# A minibinder against an archaeal endonuclease III

A phenylalanine in a loop of endonuclease III, a DNA repair enzyme from a Candidatus Bathyarchaeota archaeon, offers its ring to the 86-residue minibinder studied here. Every structure and binding outcome below was predicted, and none was measured.

Target sequence: MIPIDRHINRIAHRTGIVEGNAGYDEVRRRLEEAADEDQYLDIHLALIQFGREICRARNPRCSECFLRDLCPTFQERQEKNAANEIGAAAGI

Starting binder: GRERIFALLAALIAYFLVKRADDDDDPRIHPTIRVYRRRNGGISEIIVRLRATYPDGRVVDFEVVFRINSRGRLQIILPVIRPRLQ

Structure prediction before any mutation:
Amino acid sequence: MIPIDRHINRIAHRTGIVEGNAGYDEVRRRLEEAADEDQYLDIHLALIQFGREICRARNPRCSECFLRDLCPTFQERQEKNAANEIGAAAGI
Amino acid sequence: GRERIFALLAALIAYFLVKRADDDDDPRIHPTIRVYRRRNGGISEIIVRLRATYPDGRVVDFEVVFRINSRGRLQIILPVIRPRLQ
């Protein structure tokens, strides 16, 4: 069993492991069906540490995030920023 | 997709495996993920290569290999340290 806490739930939603209004049970199922049982403890500890150090609830360190190229939240932010910069330049 | 979840988990496991091994030195770690496929499109391996840059300027490369087992689940194969010569 992989225990799901607020860090792991936040990461699962940000990284697209789950979508929509998925609850903690769906997060647990998605993680458990993707990884061998021998990896459950490593996954749990890694996700908690990742949530404390990098994918924080406030001020996430997305520019330093080693998962950023796989993260739909980061990709959406980059696309929005690029569009805003192009729009500002075009307004010249 | 399932491939993105596998890649996310592989990188996560590999990153913190390396970070714990060298926690006294606090390296900066940059993973690169490669997914290898069989002809039928199924994943054969996921390889995470990690470049660790230490505060003293030393650079060490690590490689962690994962496979998808018979139950369709990500499973680590023992990590291998591969020194990179400049």

That ring, target Phe66, belonged to a largely hydrophobic surface with Ile43, Ala46, Leu47, Phe50, Leu67 and Leu70, across which the binder laid its first helix. The binder's fourth strand ran beside target Ala34 to Asp36. Each mutant carried one replacement and was compared with the current lead, initially the starting design.

## 1. Binder Tyr15

Changing tyrosine 15 to isoleucine was predicted to diminish binding sharply. Either side chain packed against target Phe66, but the neighbouring binder Phe16 lost target Gln49 and Phe50, and contacts shifted near the helix's start. The damage may therefore have been indirect.

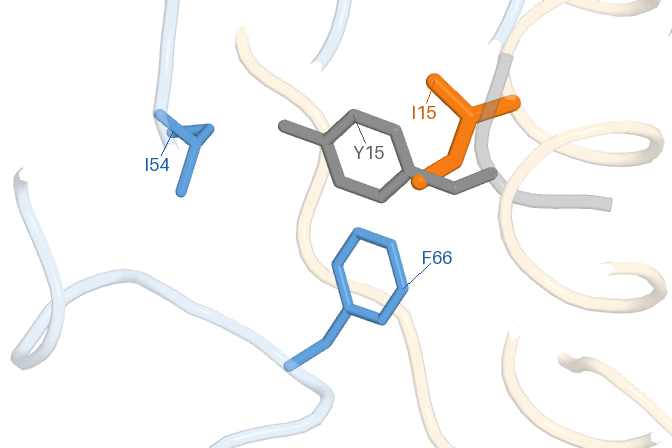
Tyrosine 15 to isoleucine near target Ile54 and Phe66, with the old side chain gray, the new one orange and target residues blue. Here and below, any dashes link polar atoms that lie close in one sampled model; some don't hold up in repeat predictions, and the text doesn't count them.

## 2. Binder Phe16

The phenylalanine 16 to tyrosine mutant outperformed the starting design in silico and became the current lead. The ring still lay against target Ala46, Gln49, Phe50 and Phe66, and the residue gained a hydrogen bond to the Phe50 backbone. Tyrosine plausibly helped by adding a polar group without sacrificing aromatic packing. Elsewhere, binder Arg71 formed a salt bridge with target Asp36.

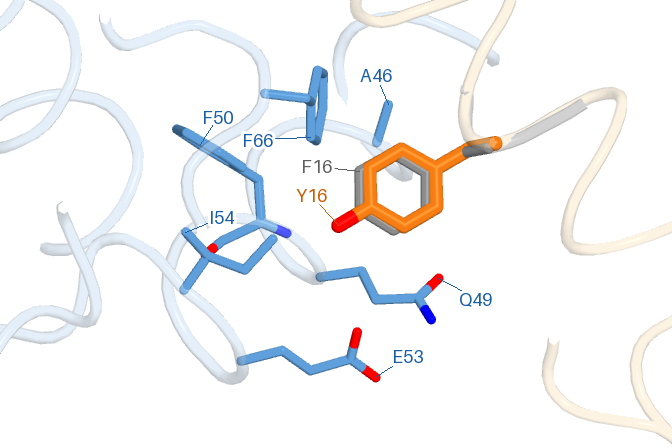
Phenylalanine 16 to tyrosine, with target Ala46, Gln49, Phe50 and Phe66.

## 3. Binder Leu74

Leucine 74 to isoleucine, in the fourth strand, was far inferior by the score. Leucine had made backbone-to-backbone hydrogen bonds with target Ala34 and Asp36, whereas the mutant could not be placed reliably on the target. Branching closer to the main chain may have disturbed that pairing.

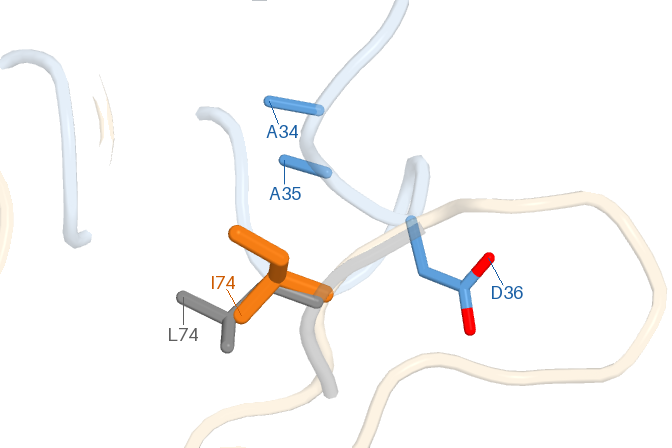
Leucine 74 to isoleucine beside target Ala34, Ala35 and Asp36.

## 4. Binder Tyr16

With tyrosine 16 changed to lysine, the design underperformed heavily in silico. Lysine formed a salt bridge with target Asp42 but abandoned all of tyrosine's contacts, and binder Tyr15 lost target Phe66. An ion pair was apparently poor compensation for a well-seated ring.

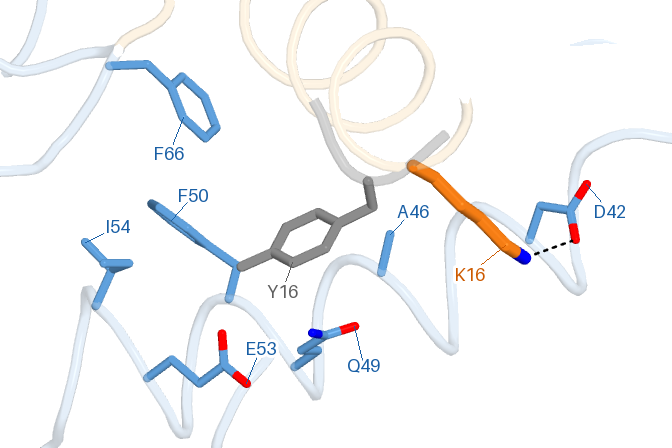
Tyrosine 16 to lysine, with target Asp42, Phe50 and Phe66.

## 5. Binder Arg73

Arginine 73 to lysine left the score essentially unchanged. Both positively charged side chains rested on target Ala34, Ala35 and Asp36. Lysine added a hydrogen bond to the backbone of target Glu32, without evident benefit, and was not retained.

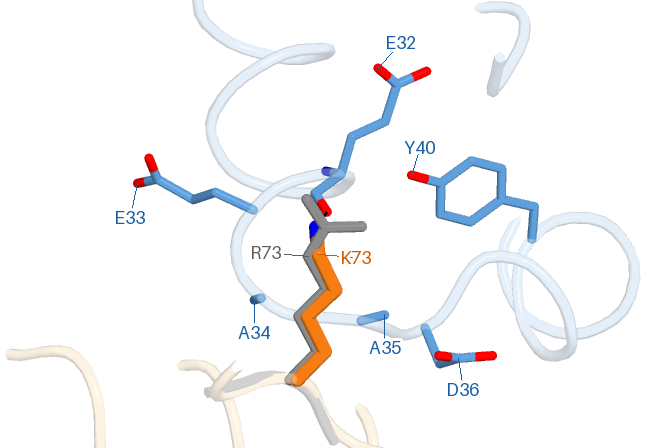
Arginine 73 to lysine along target Glu32 to Asp36.

## 6. Binder Leu9

The replacement of leucine 9 by phenylalanine was predicted to diminish binding. Leucine had packed on target Ile43 alone, while the ring also reached Leu31, Ala34 and Ala35. The contacts did not explain the decline, although the rigid ring may have fitted awkwardly.

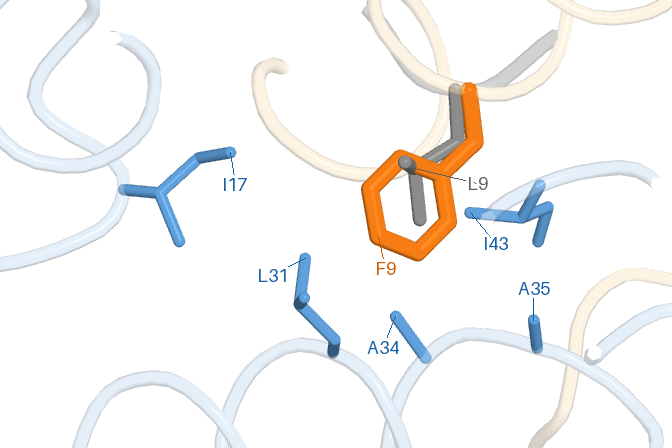
Leucine 9 to phenylalanine among target Leu31, Ala34, Ala35 and Ile43.

## 7. Binder Leu12

Leucine 12 to methionine matched the current lead in silico and was set aside. Methionine kept target Leu47, Phe50 and Phe66, exchanging Ala46 for Ile11 and Leu67, so another flexible nonpolar chain seemed acceptable. Binder Tyr16 lost its hydrogen bond and some packing, perhaps offset by new contacts such as a hydrogen bond from binder Tyr15 to target Glu53.

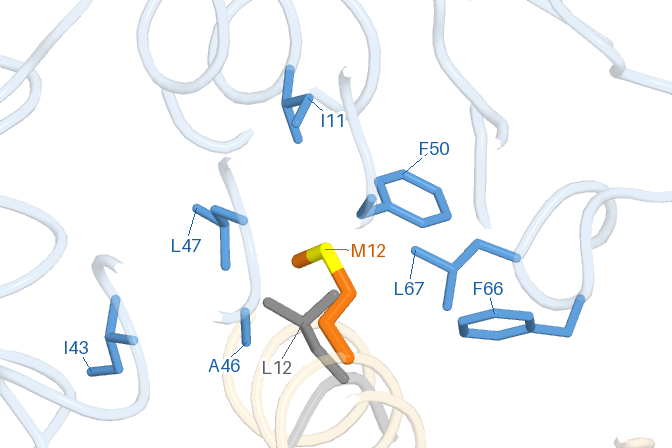
Leucine 12 to methionine, with target Ile11, Leu47, Phe50, Phe66 and Leu67.

## 8. Binder Tyr15

The score barely moved when tyrosine 15 was changed to valine, and the current lead stood. Valine still touched target Phe66, and binder Lys19 gained a salt bridge with target Glu53. A ring was thus dispensable here. The contacts left unclear why the similar isoleucine had fared so badly, though it had been tested before Tyr16 was introduced.

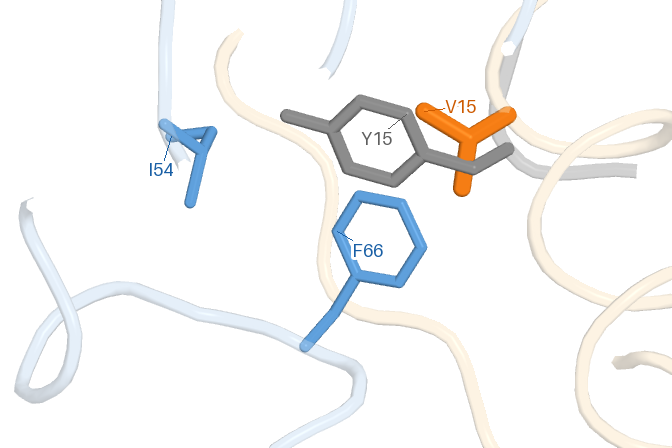
Tyrosine 15 to valine near target Ile54 and Phe66.

## 9. Binder Phe6

Phenylalanine 6 to methionine made no appreciable difference to predicted binding and was not adopted. Each packed against only target Ala34, whose small methyl group presumably needed no aromatic partner.

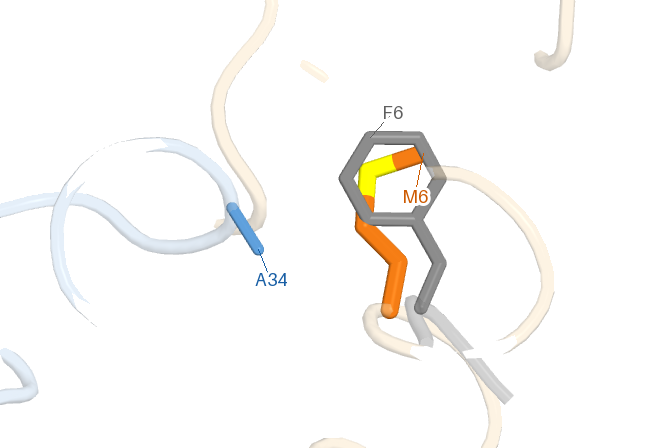
Phenylalanine 6 to methionine beside target Ala34.

## 10. Binder Leu12

The leucine 12 to lysine mutant was greatly inferior by the score. Leucine had nestled among target Ala46, Leu47, Phe50 and Phe66; with lysine, no trustworthy arrangement of the complex emerged. The likely cause was the cost of burying a charge among nonpolar groups.

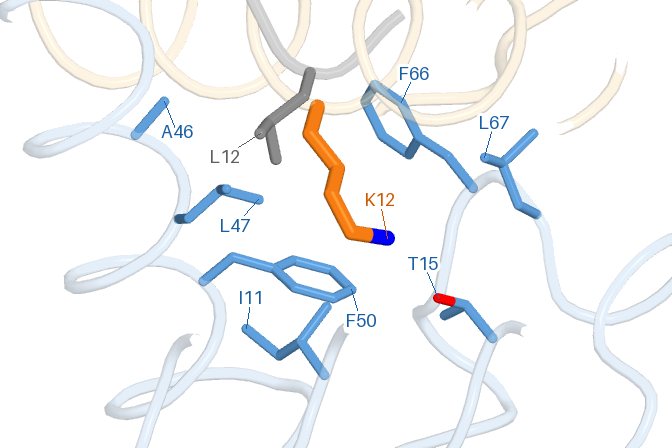
Leucine 12 to lysine, with target Ala46, Leu47, Phe50 and Phe66.

## 11. Binder Leu8

Changing leucine 8 to methionine gave a design level with the current lead in silico, and leucine stayed. The longer chain kept target Thr15, Leu67 and Leu70 and added Ile17. Meanwhile, binder Tyr16 lost target Phe66 and the salt bridge from binder Arg71 disappeared, so any gain may have been cancelled.

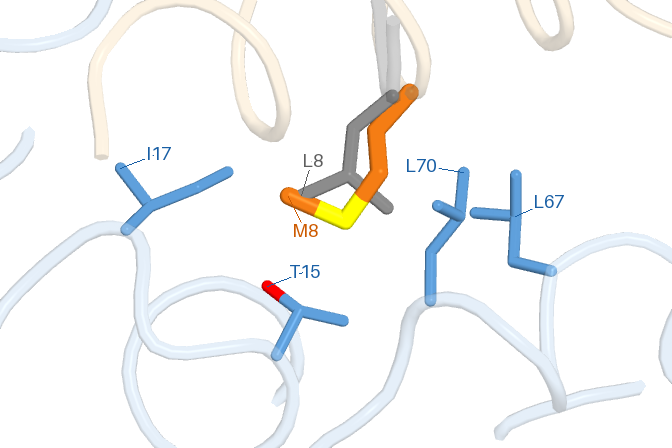
Leucine 8 to methionine among target Thr15, Ile17, Leu67 and Leu70.

## 12. Binder Leu74

Leucine 74 to phenylalanine was predicted to diminish binding severely. The residue packed on target Ala34 and kept that backbone hydrogen bond, but lost the one to Asp36, from which binder Gln75 also withdrew. Together with the isoleucine result, this suggested that the backbone pairing depended on side-chain shape.

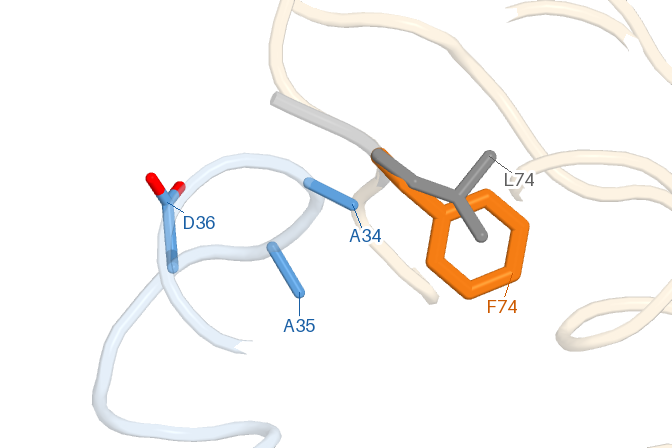
Leucine 74 to phenylalanine beside target Ala34, Ala35 and Asp36.

## 13. Binder Ala11

Alanine 11 to leucine was predicted to boost binding, and this mutant, which also carried Tyr16, became the current lead. Alanine had only grazed target Phe66 and Leu67, whereas leucine packed against both. The larger side chain probably filled vacant space and buried more hydrophobic surface.

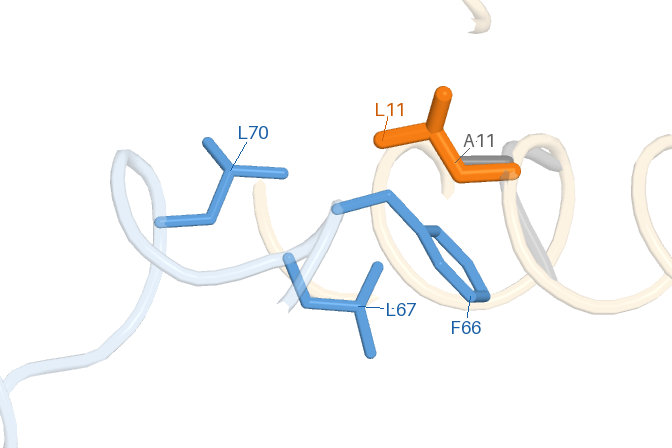
Alanine 11 to leucine, with target Phe66, Leu67 and Leu70.

## 14. Binder Arg73

Arginine 73 to lysine, now in the presence of Leu11, scored on a par with the current lead. As before, lysine preserved the packing on target Ala34 to Asp36 and hydrogen-bonded to the Glu32 backbone. The two basic residues appeared interchangeable, and arginine remained.

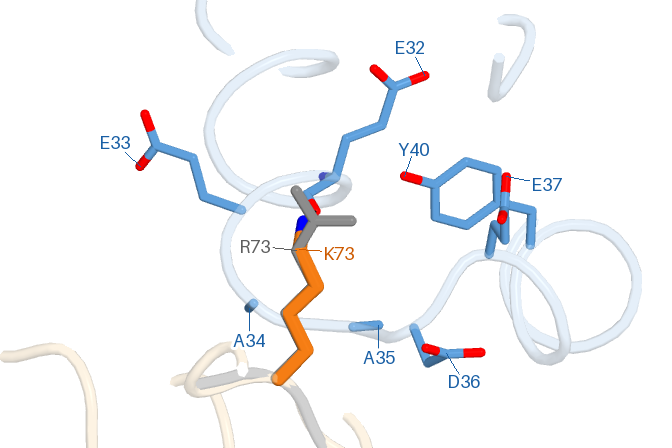
Arginine 73 to lysine, with target Glu32, Ala34, Ala35 and Asp36.

## 15. Binder Tyr16

The tyrosine 16 to glutamate mutant underperformed in silico. Glutamate touched only target Leu45 and Ala46, forfeiting Gln49, Phe50, Phe66 and the hydrogen bond. Since either charge had done poorly here, the loss of the ring was a likely common cause.

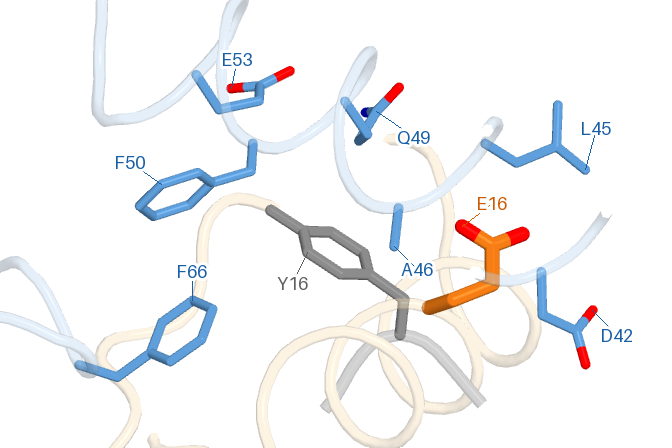
Tyrosine 16 to glutamate, with target Leu45, Ala46, Phe50 and Phe66.

## 16. Binder Leu8

Leucine 8 to methionine, retested alongside Leu11, left predicted binding about where it was and was not kept. Leucine now contacted target Ile17, Leu67 and Leu70, and methionine added Thr15. Either nonpolar chain seemed to cover the patch adequately.

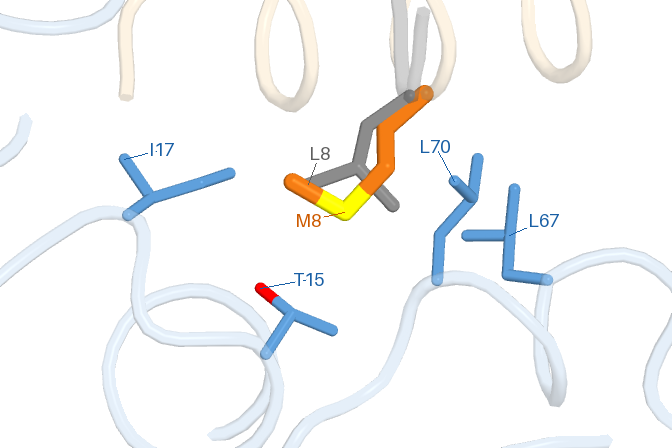
Leucine 8 to methionine, with target Thr15, Ile17, Leu67 and Leu70.

## 17. Binder Phe6

Phenylalanine 6 to tryptophan was comparable by the score, leaving the current lead in place. Tryptophan still packed on target Ala34 and gained a hydrogen bond to its backbone, while binder Arg2 lost one to the backbone of target Glu33. The exchange may simply have balanced out.

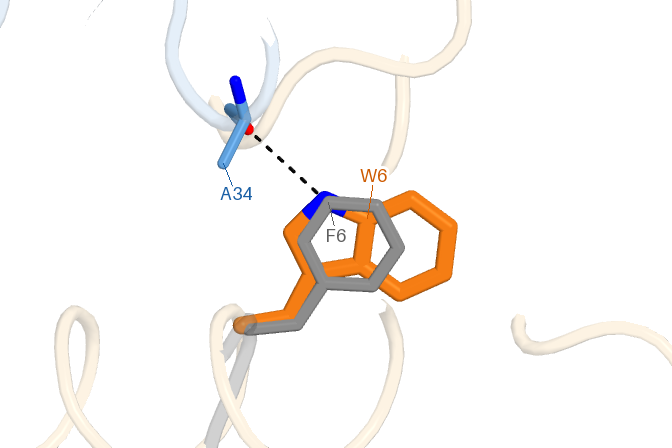
Phenylalanine 6 to tryptophan beside target Ala34.

## 18. Binder Leu12

Replacing leucine 12 with glutamine produced a design inferior by the score. Glutamine retained target Leu47, Phe50 and Leu67 but not Phe66, and binder Tyr16 lost its hold on target Phe50. Even an uncharged polar group seemed ill suited to this hydrophobic site.

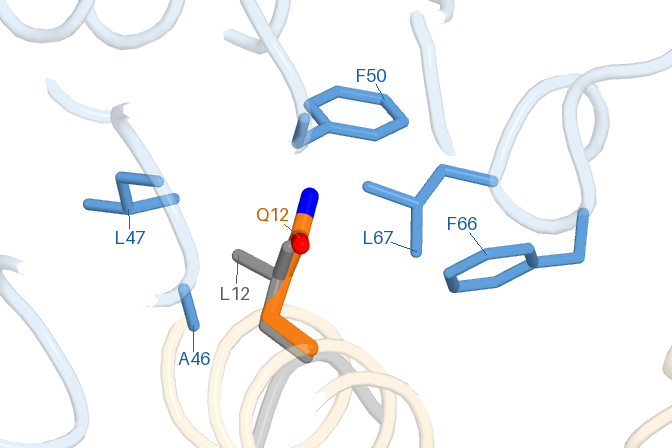
Leucine 12 to glutamine among target Leu47, Phe50, Phe66 and Leu67.

## What the target favors

The best design combined phenylalanine 16 to tyrosine with alanine 11 to leucine. It outperformed the starting design in silico, and its interface was modelled with confidence.

Final binder: GRERIFALLALLIAYYLVKRADDDDDPRIHPTIRVYRRRNGGISEIIVRLRATYPDGRVVDFEVVFRINSRGRLQIILPVIRPRLQ

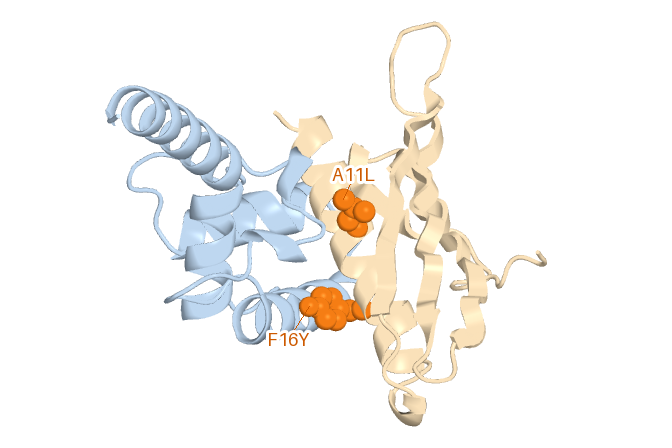
The final complex, with the target pale blue, the binder pale orange and the side chains that differ from the start as orange spheres.

The predictions favored a helix that covered target Phe66 and its hydrophobic neighbours. Binder position 11 did better with leucine than with alanine, position 12 called for a nonpolar chain such as leucine or methionine, and position 16 preferred an aromatic ring, best of all tyrosine. In the binder's fourth strand, they favored keeping Leu74 and its backbone pairing with target Ala34 and Asp36.

Other binder positions allowed some choice: phenylalanine, methionine or tryptophan at 6, leucine or methionine at 8, and arginine or lysine at 73. Position 15 accepted valine in place of tyrosine, although isoleucine fared badly in the starting design.

The predictions argued against lysine or glutamine at binder position 12, either charge at 16, phenylalanine at 9, and isoleucine or phenylalanine at 74. Extra contacts alone were no guarantee of stronger predicted binding; the improvements came where a replacement preserved existing packing and built on it.